# Fitting a nanobody to the acidic helices of a Cupriavidus monooxygenase

A glutamate near the end of a helix marked this site on the antibiotic biosynthesis monooxygenase from Cupriavidus, lying between the starting nanobody's CDR2 and CDR3 loops. Around it, other acidic side chains bordered a small nonpolar patch. Nothing was measured in a lab: all structures and outcomes came from computational prediction.

Target sequence: MHTVVRTYSGSGASELFDLLAQHKDEIEPLMREVQGLLSYTLVRGDAGGFSVTTCTDKAGTDESVKVAKTWIAEHATGISVGAPTITEGTVIVQSK

Starting nanobody: EVQLVESGGGVVQPGGSLRLSCAASGSINGYNYFAWYRQAPGKQRELVALIGTRTKTKSADSVKGRFTISRVNAKDTVYLQMNSLRPEDTALYYCYMIRFRDDEIHSYWGQGTLVTVSS

The two are predicted to dock like this:
Amino acid sequence: MHTVVRTYSGSGASELFDLLAQHKDEIEPLMREVQGLLSYTLVRGDAGGFSVTTCTDKAGTDESVKVAKTWIAEHATGISVGAPTITEGTVIVQSK
Amino acid sequence: EVQLVESGGGVVQPGGSLRLSCAASGSINGYNYFAWYRQAPGKQRELVALIGTRTKTKSADSVKGRFTISRVNAKDTVYLQMNSLRPEDTALYYCYMIRFRDDEIHSYWGQGTLVTVSS
Repeated sequence: MHTVVRTYSGSGASELFDLLAQHKDEIEPLMREVQGLLSYTLVRGDAGGFSVTTCTDKAGTDESVKVAKTWIAEHATGISVGAPTITEGTVIVQSK
Repeated sequence: EVQLVESGGGVVQPGGSLRLSCAASGSINGYNYFAWYRQAPGKQRELVALIGTRTKTKSADSVKGRFTISRVNAKDTVYLQMNSLRPEDTALYYCYMIRFRDDEIHSYWGQGTLVTVSS
């Protein structure tokens, strides 16, 4: 079980998360197509936001990063935002 | 390289029905996400309906209960059944796919099919 956190900050990040919120009904089903997806959480922060994606293995979390990059490139034209900071690792504890 | 070709558009009176088809040039088996979008003159492109591999569907509120998306993998085709059509449904309708294949992720757009609902 593997988790990736994608964090967006700086110029354009707030505008990006406005767009992501408007398209939440597209994003949720898209992320469900990621291989081995166990959970996906998209969180707006003060000056941008982050996502937390957990999959059965790293192949799934790597796929989720590619899916997000593809979707943002296709739908977020005109928003100048840098690449996200990626933090990832093997899950030690998960509780519902 | 996958090509998406839409068909089934045309002119219809309010209250009528149309069925749009989106034929893919290659297999749609596996992890594929499909959507129909539409764009009316002077407006931004908007989501109409979507379907994934696990048969989860969603429709935009503006078409909820009237439009139904479906897919038939054996025909490599995605459909949009449009019922109770209204003049505001007049738009160019596009098929969209994100394909998950061989550790690559690609998006594809069709050329569009025109739907005109004359009042």

Numbering runs sequentially along each chain and follows no antibody scheme. Each candidate was compared with the parent sequence, the best design up to that point, and its substitutions were kept only where stated.

## The helical face and its rim

The first candidate had valine in place of Ser107, a CDR3 residue hydrogen-bonded to target Glu74. Predicted affinity was essentially unchanged. Valine rested against the same glutamate, suggesting that packing could stand in for that hydrogen bond.

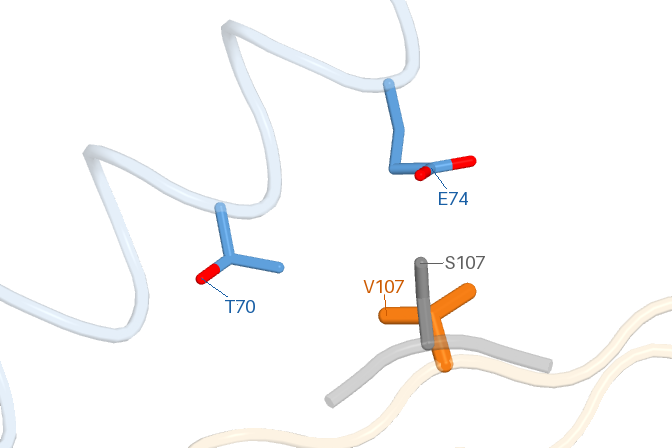
Valine (orange) in place of Ser107 (gray), with target Thr70 and Glu74 in blue. Dashes in these pictures mark polar contacts in a single prediction; some don't hold up in repeat predictions, and the text doesn't count them.

Next came lysine in place of both Leu50 and Tyr96. In CDR2, the leucine had touched target Glu26 and Pro29; in CDR3, the tyrosine had touched target Glu74 and His75. The result was a large predicted loss. No reliable binding pose emerged, so neither lysine could be blamed individually, but adding positive charge near acidic residues was evidently not enough.

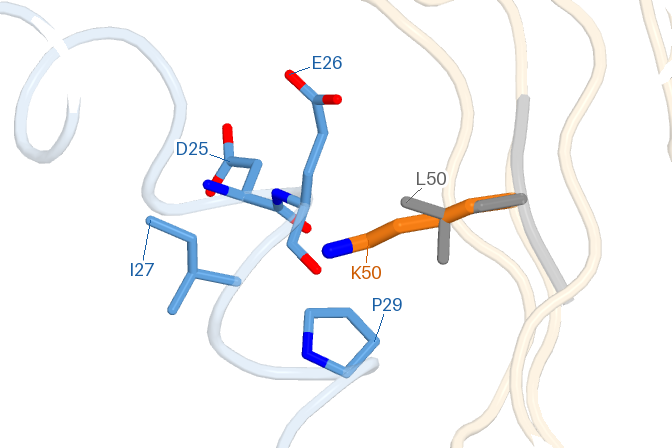
Lysine in place of Leu50, overlaid on the parent's pose near target Glu26 and Pro29.

Arginine in place of Tyr31 altered a CDR1 position with no consistent target contact. This candidate came out ahead in the prediction and became the parent sequence. Arg31 formed a salt bridge with target Glu63 and a hydrogen bond to the backbone of target Glu33. Its long, charged side chain probably helped by linking the two helices.

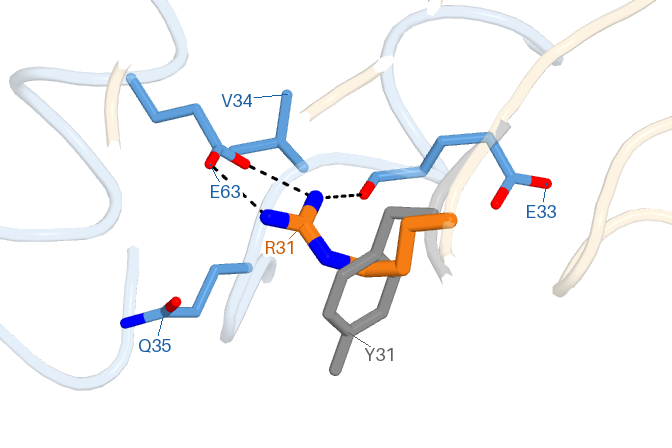
Arginine in place of Tyr31, with target Glu33, Gln35 and Glu63.

In CDR3, tyrosine went in place of Ile98, which had rested on target Leu30. Predicted binding was much weaker. The ring reached target Val67 and Thr70 as well, but binder Tyr33 and Tyr37 each lost a hydrogen bond. The extra bulk likely pushed neighboring contacts apart.

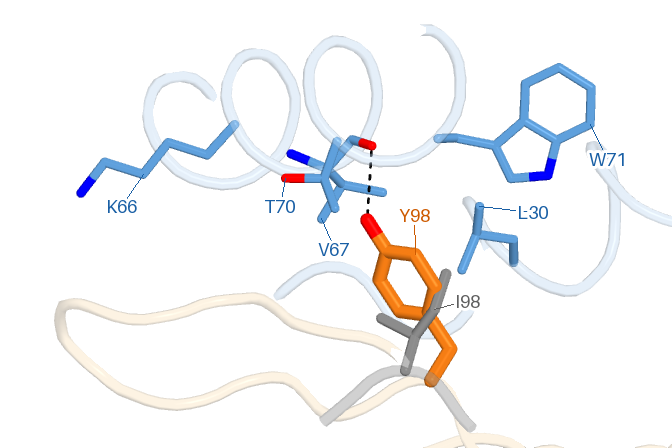
Tyrosine in place of Ile98, with target Leu30, Val67 and Thr70.

## Around target Glu26 and Pro29

One candidate combined tyrosine in place of Arg31, Leu50 and Thr53 with isoleucine in place of Lys58. On the target, Arg31 had held Glu33 and Glu63, Leu50 had touched Pro29, Thr53 had bonded to Glu33, and Lys58 had paired with Asp25 while touching Pro29. Predicted affinity fell sharply, and the model found no convincing pose. Removing salt bridges and crowding the helix were both plausible causes.

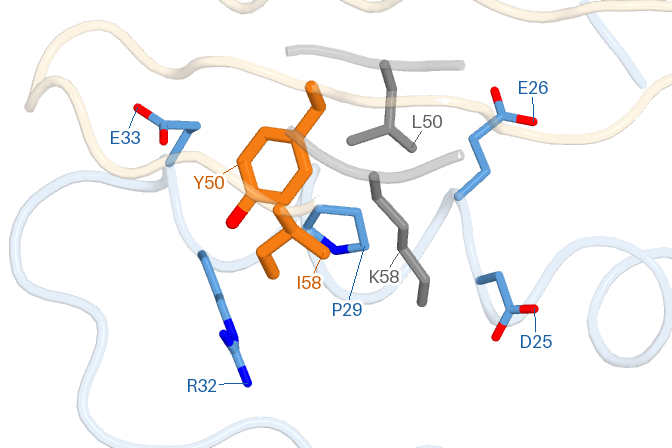
Tyrosine in place of Leu50 and isoleucine in place of Lys58, near target Asp25, Glu26 and Pro29.

Another put arginine in place of Tyr33 and leucine in place of Thr55. The tyrosine had covered target Pro29 and Leu30 and bonded to the Glu26 backbone, while the threonine had hydrogen-bonded to target Pro29 and Glu33. The pair came out far behind in the prediction, without a dependable pose. A charge over the nonpolar patch may have been costly, though it was not tested alone.

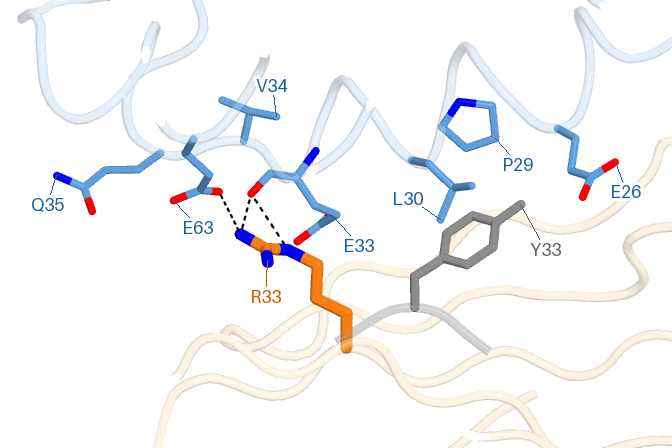
Arginine in place of Tyr33, with target Glu26, Pro29, Leu30 and Glu33.

Phenylalanine in place of Tyr33 removed just the hydroxyl, and with it the bond to the backbone of target Glu26. Predicted binding held level. The ring lay against target Glu26, Pro29, Leu30 and Glu33, implying that aromatic packing mattered more here than the hydrogen bond.

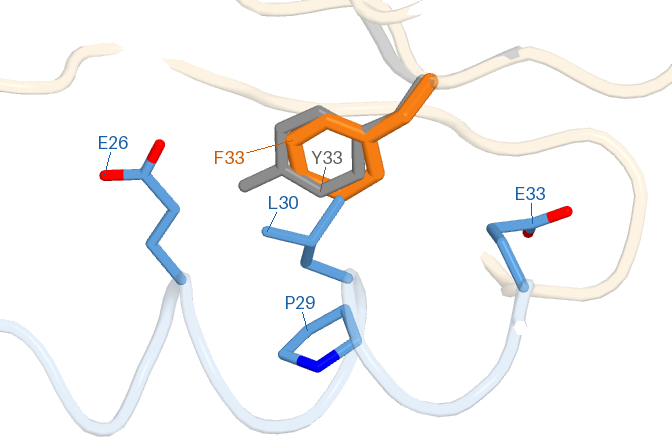
Phenylalanine in place of Tyr33, with target Glu26, Pro29, Leu30 and Glu33.

Arginine was tried in place of Tyr96, which had leaned on target His75. This was expected to reduce affinity. Arg96 made a salt bridge with target Glu26, but binder Tyr33, Tyr37 and Ser107 lost hydrogen bonds. The new ion pair apparently did not repay the disturbance around it.

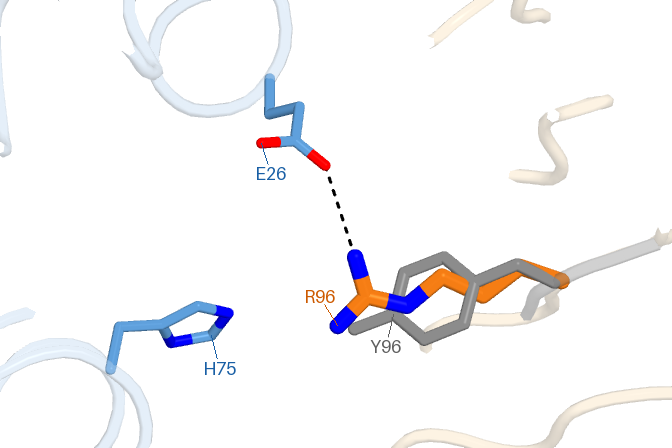
Arginine in place of Tyr96 near target Glu26 and His75, with the parent overlaid on the new pose.

## From target Glu33 across to Val67

Valine went in place of both Thr55 and Ile105. The threonine had bonded to target Pro29 and Glu33, and the isoleucine had lain along target Lys66, Val67 and Thr70. Predicted affinity increased, and both were carried forward. Val105 kept the same partners, Val55 had no persistent contact, and binder Ile98 now reached target Val67. A shorter side chain may have let CDR3 settle closer, but the credit could not be divided.

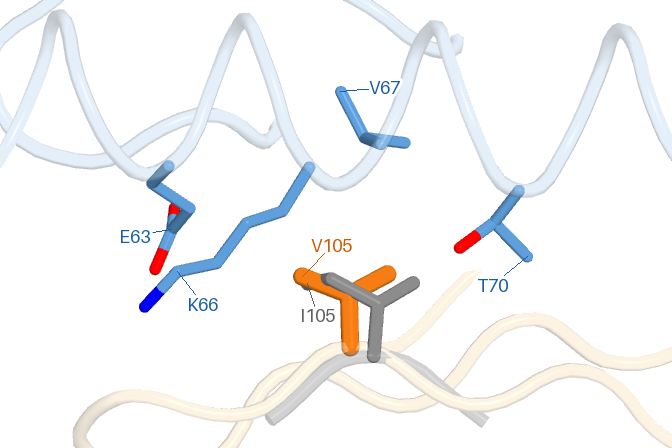
Valine in place of Ile105, with target Lys66, Val67 and Thr70.

Serine in place of Arg31 shortened the side chain that spanned target Glu33 and Glu63. A predicted loss followed. Serine only grazed Glu33, and binder Ile98 slipped off target Val67. This supported the idea that position 31 benefited from both reach and positive charge.

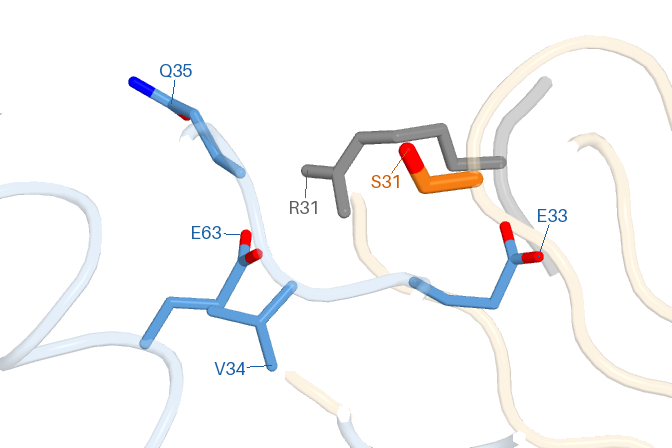
Serine in place of Arg31, with target Glu33 and Glu63.

Valine in place of Arg54 changed a CDR2 residue that had no stable contact in this parent. The prediction was about even. Binder Val54 and Val55 made backbone hydrogen bonds to target Glu33, while Thr53 lost a bond to it and Ile98 lost target Val67, so the changes may have cancelled out.

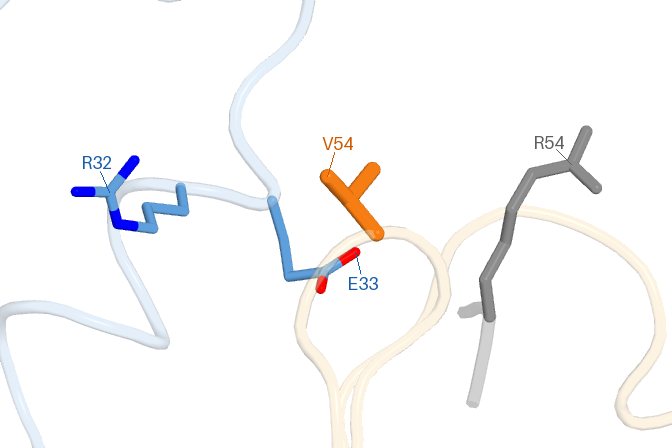
Valine in place of Arg54 near target Arg32 and Glu33, with the parent overlaid on the new pose.

Phenylalanine in place of Tyr33 returned, now with glycine in place of Asp103. The tyrosine had contacted target Glu26, Pro29 and Leu30, and the aspartate's backbone had bonded to target Lys66. Predicted binding was stronger, and both substitutions stayed. Phe33 added packing against target Glu33, and Gly103 preserved the backbone bond. Since phenylalanine alone had been neutral in an earlier parent, shedding a negative charge near an acidic surface may have helped, though glycine was never tested separately.

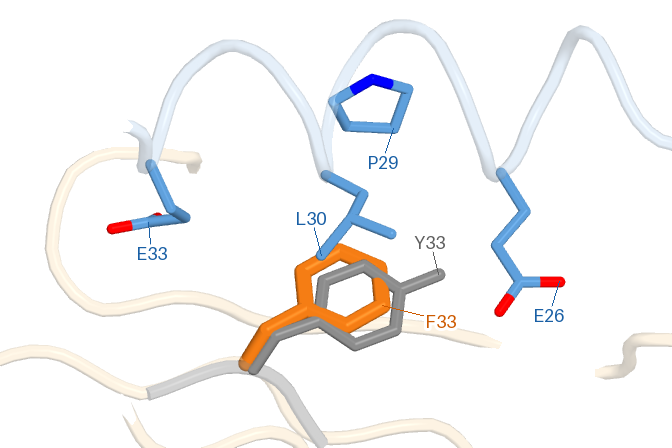
Phenylalanine in place of Tyr33, beside target Glu26, Pro29, Leu30 and Glu33.

Glycine in place of Phe100 removed a CDR3 ring that lay across target Glu33, Glu63 and Val67. Predicted affinity decreased greatly. Glycine merely brushed Glu63, and binder Tyr96 and Ser107 lost packing farther away. The ring probably filled the space between the helices and steadied the loop.

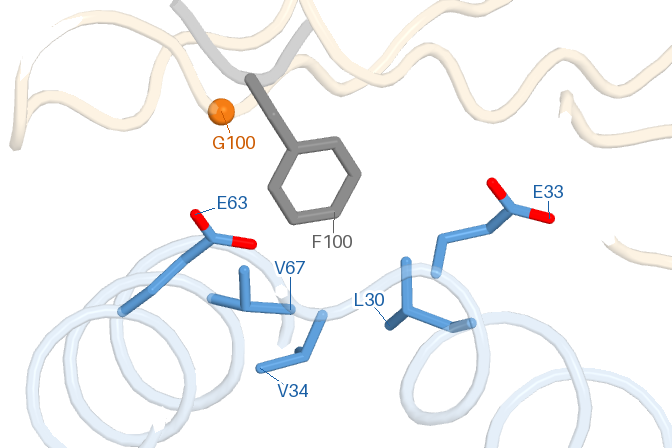
Glycine in place of Phe100, with target Glu33, Glu63 and Val67.

The next candidate carried valine in place of Arg54, alanine in place of Thr57, leucine in place of Arg99 and threonine in place of His106. Arg54 by then contacted target Glu33 and Val34, His106 skimmed target Thr70, and the other two had no regular partner. Together they gave a predicted gain and entered the parent sequence. Val54 kept the backbone bond and packing with target Glu33, the others added no contacts, and binder Lys58 lost its salt bridge to target Asp25. The contacts did not explain this gain.

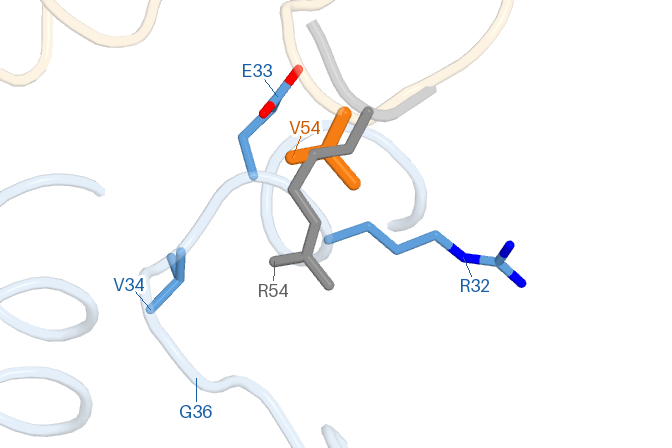
Valine in place of Arg54, with target Arg32, Glu33 and Val34.

## The CDR1–CDR2 surface and the flanks of CDR3

Lysine in place of Arg31 was paired with tryptophan in place of Gly52. The arginine had engaged target Glu33, Gln35 and Glu63, whereas the glycine had scarcely met Glu33. The predicted loss was large. Lys31 retained the salt bridge and hydrogen bond, and Trp52 pressed against target Pro29 and Glu33, but binder Thr53 and Val54 lost their backbone bonds to Glu33. Bulk at position 52 seemed the likelier cause.

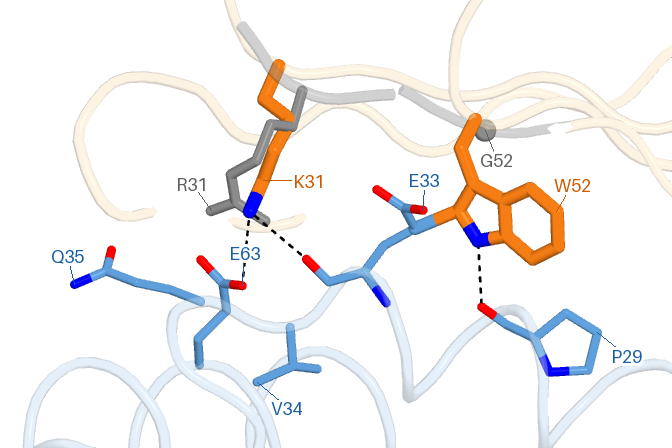
Lysine in place of Arg31 and tryptophan in place of Gly52, with target Pro29, Glu33 and Glu63.

Serine then went in place of Tyr96, whose ring still touched target His75. The substitution was expected to enhance affinity and was kept. Ser96 made no lasting contact, while binder Lys58 gained a hydrogen bond to the backbone of target Asp25. Given the earlier result with arginine, a small residue here may have allowed the nanobody to seat better.

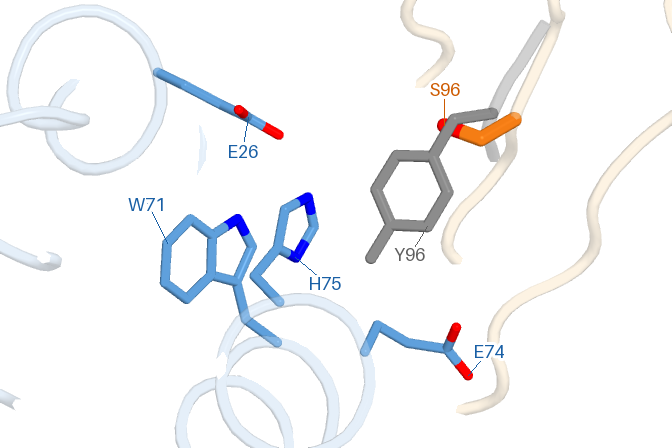
Serine in place of Tyr96, with target Glu26, Glu74 and His75.

Asparagine was placed at two positions, in place of Gly52 and Val105. The glycine had lightly touched target Glu33; the valine had sat against target Lys66 and Val67, its backbone bonded to Thr70. This candidate fell far behind in the prediction. Asn52 bonded to the backbone of target Pro29 and Asn105 to target Thr70, but binder Phe33 and Val55 lost hold of target Glu33. Crowding in CDR2, a polar amide on a nonpolar surface, or both could have been responsible.

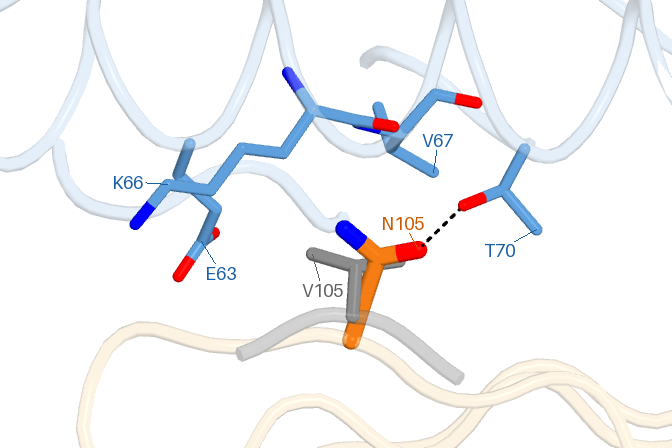
Asparagine in place of Val105, with target Lys66, Val67 and Thr70.

Another candidate had alanine in place of Asn32, isoleucine in place of Phe33 and Leu50, and asparagine in place of Thr53. On the target, Asn32 had grazed Glu33, Phe33 had covered Pro29, Leu30 and Glu33, Leu50 had touched Pro29, and Thr53 had bonded to Glu33. Predicted binding was far weaker. Most contacts survived, but Ile33 no longer reached target Pro29 and binder Lys58 lost its bond to target Asp25. Losing the broad ring was one possible cause among the four substitutions.

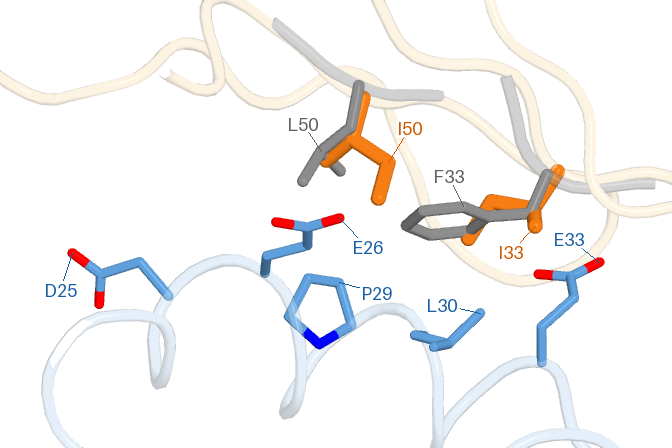
Isoleucine in place of Phe33 and Leu50, with target Pro29, Leu30 and Glu33.

## The interface as a whole

The best design was the candidate that introduced Ser96, with much stronger predicted binding than the starting nanobody. It also carried Arg31, Phe33, Val54, Val55, Ala57, Leu99, Gly103, Val105 and Thr106.

Final sequence: EVQLVESGGGVVQPGGSLRLSCAASGSINGRNFFAWYRQAPGKQRELVALIGTVVKAKSADSVKGRFTISRVNAKDTVYLQMNSLRPEDTALYYCSMILFRDGEVTSYWGQGTLVTVSS

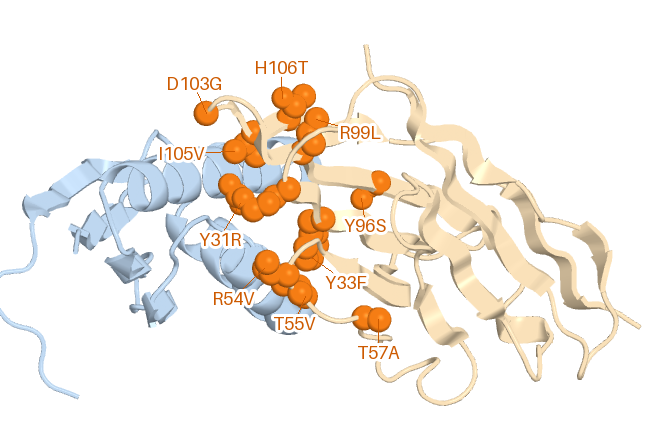
The final complex, with the target pale blue, the binder pale orange and side chains that differ from the start as orange spheres.

For this target, the predictions favored a binder that surrounded Glu33 and covered the nonpolar patch of Pro29, Leu30 and Val67. On the binder, that meant a long cationic side chain at 31 reaching target Glu63, aromatic rings at 33 and 100, and modest aliphatic side chains at 50, 98 and 105. In CDR2, they favored glycine at 52, with the backbone of 53 to 55 bonding to target Glu33. Serine was preferred at 96, and 107 tolerated serine or valine. Framework Tyr37, Leu47 and Trp109 contacted target Glu26 or Glu74 but were never varied.

The predictions disfavored a bulky ring at 98, a long cation at 96 and stripping the side chain from 100. Less certainly, because other substitutions came along, they also disfavored enlarging 52, losing the ring at 33 and putting charge over the nonpolar patch. New salt bridges and hydrogen bonds tended to help only when the surrounding contacts stayed intact.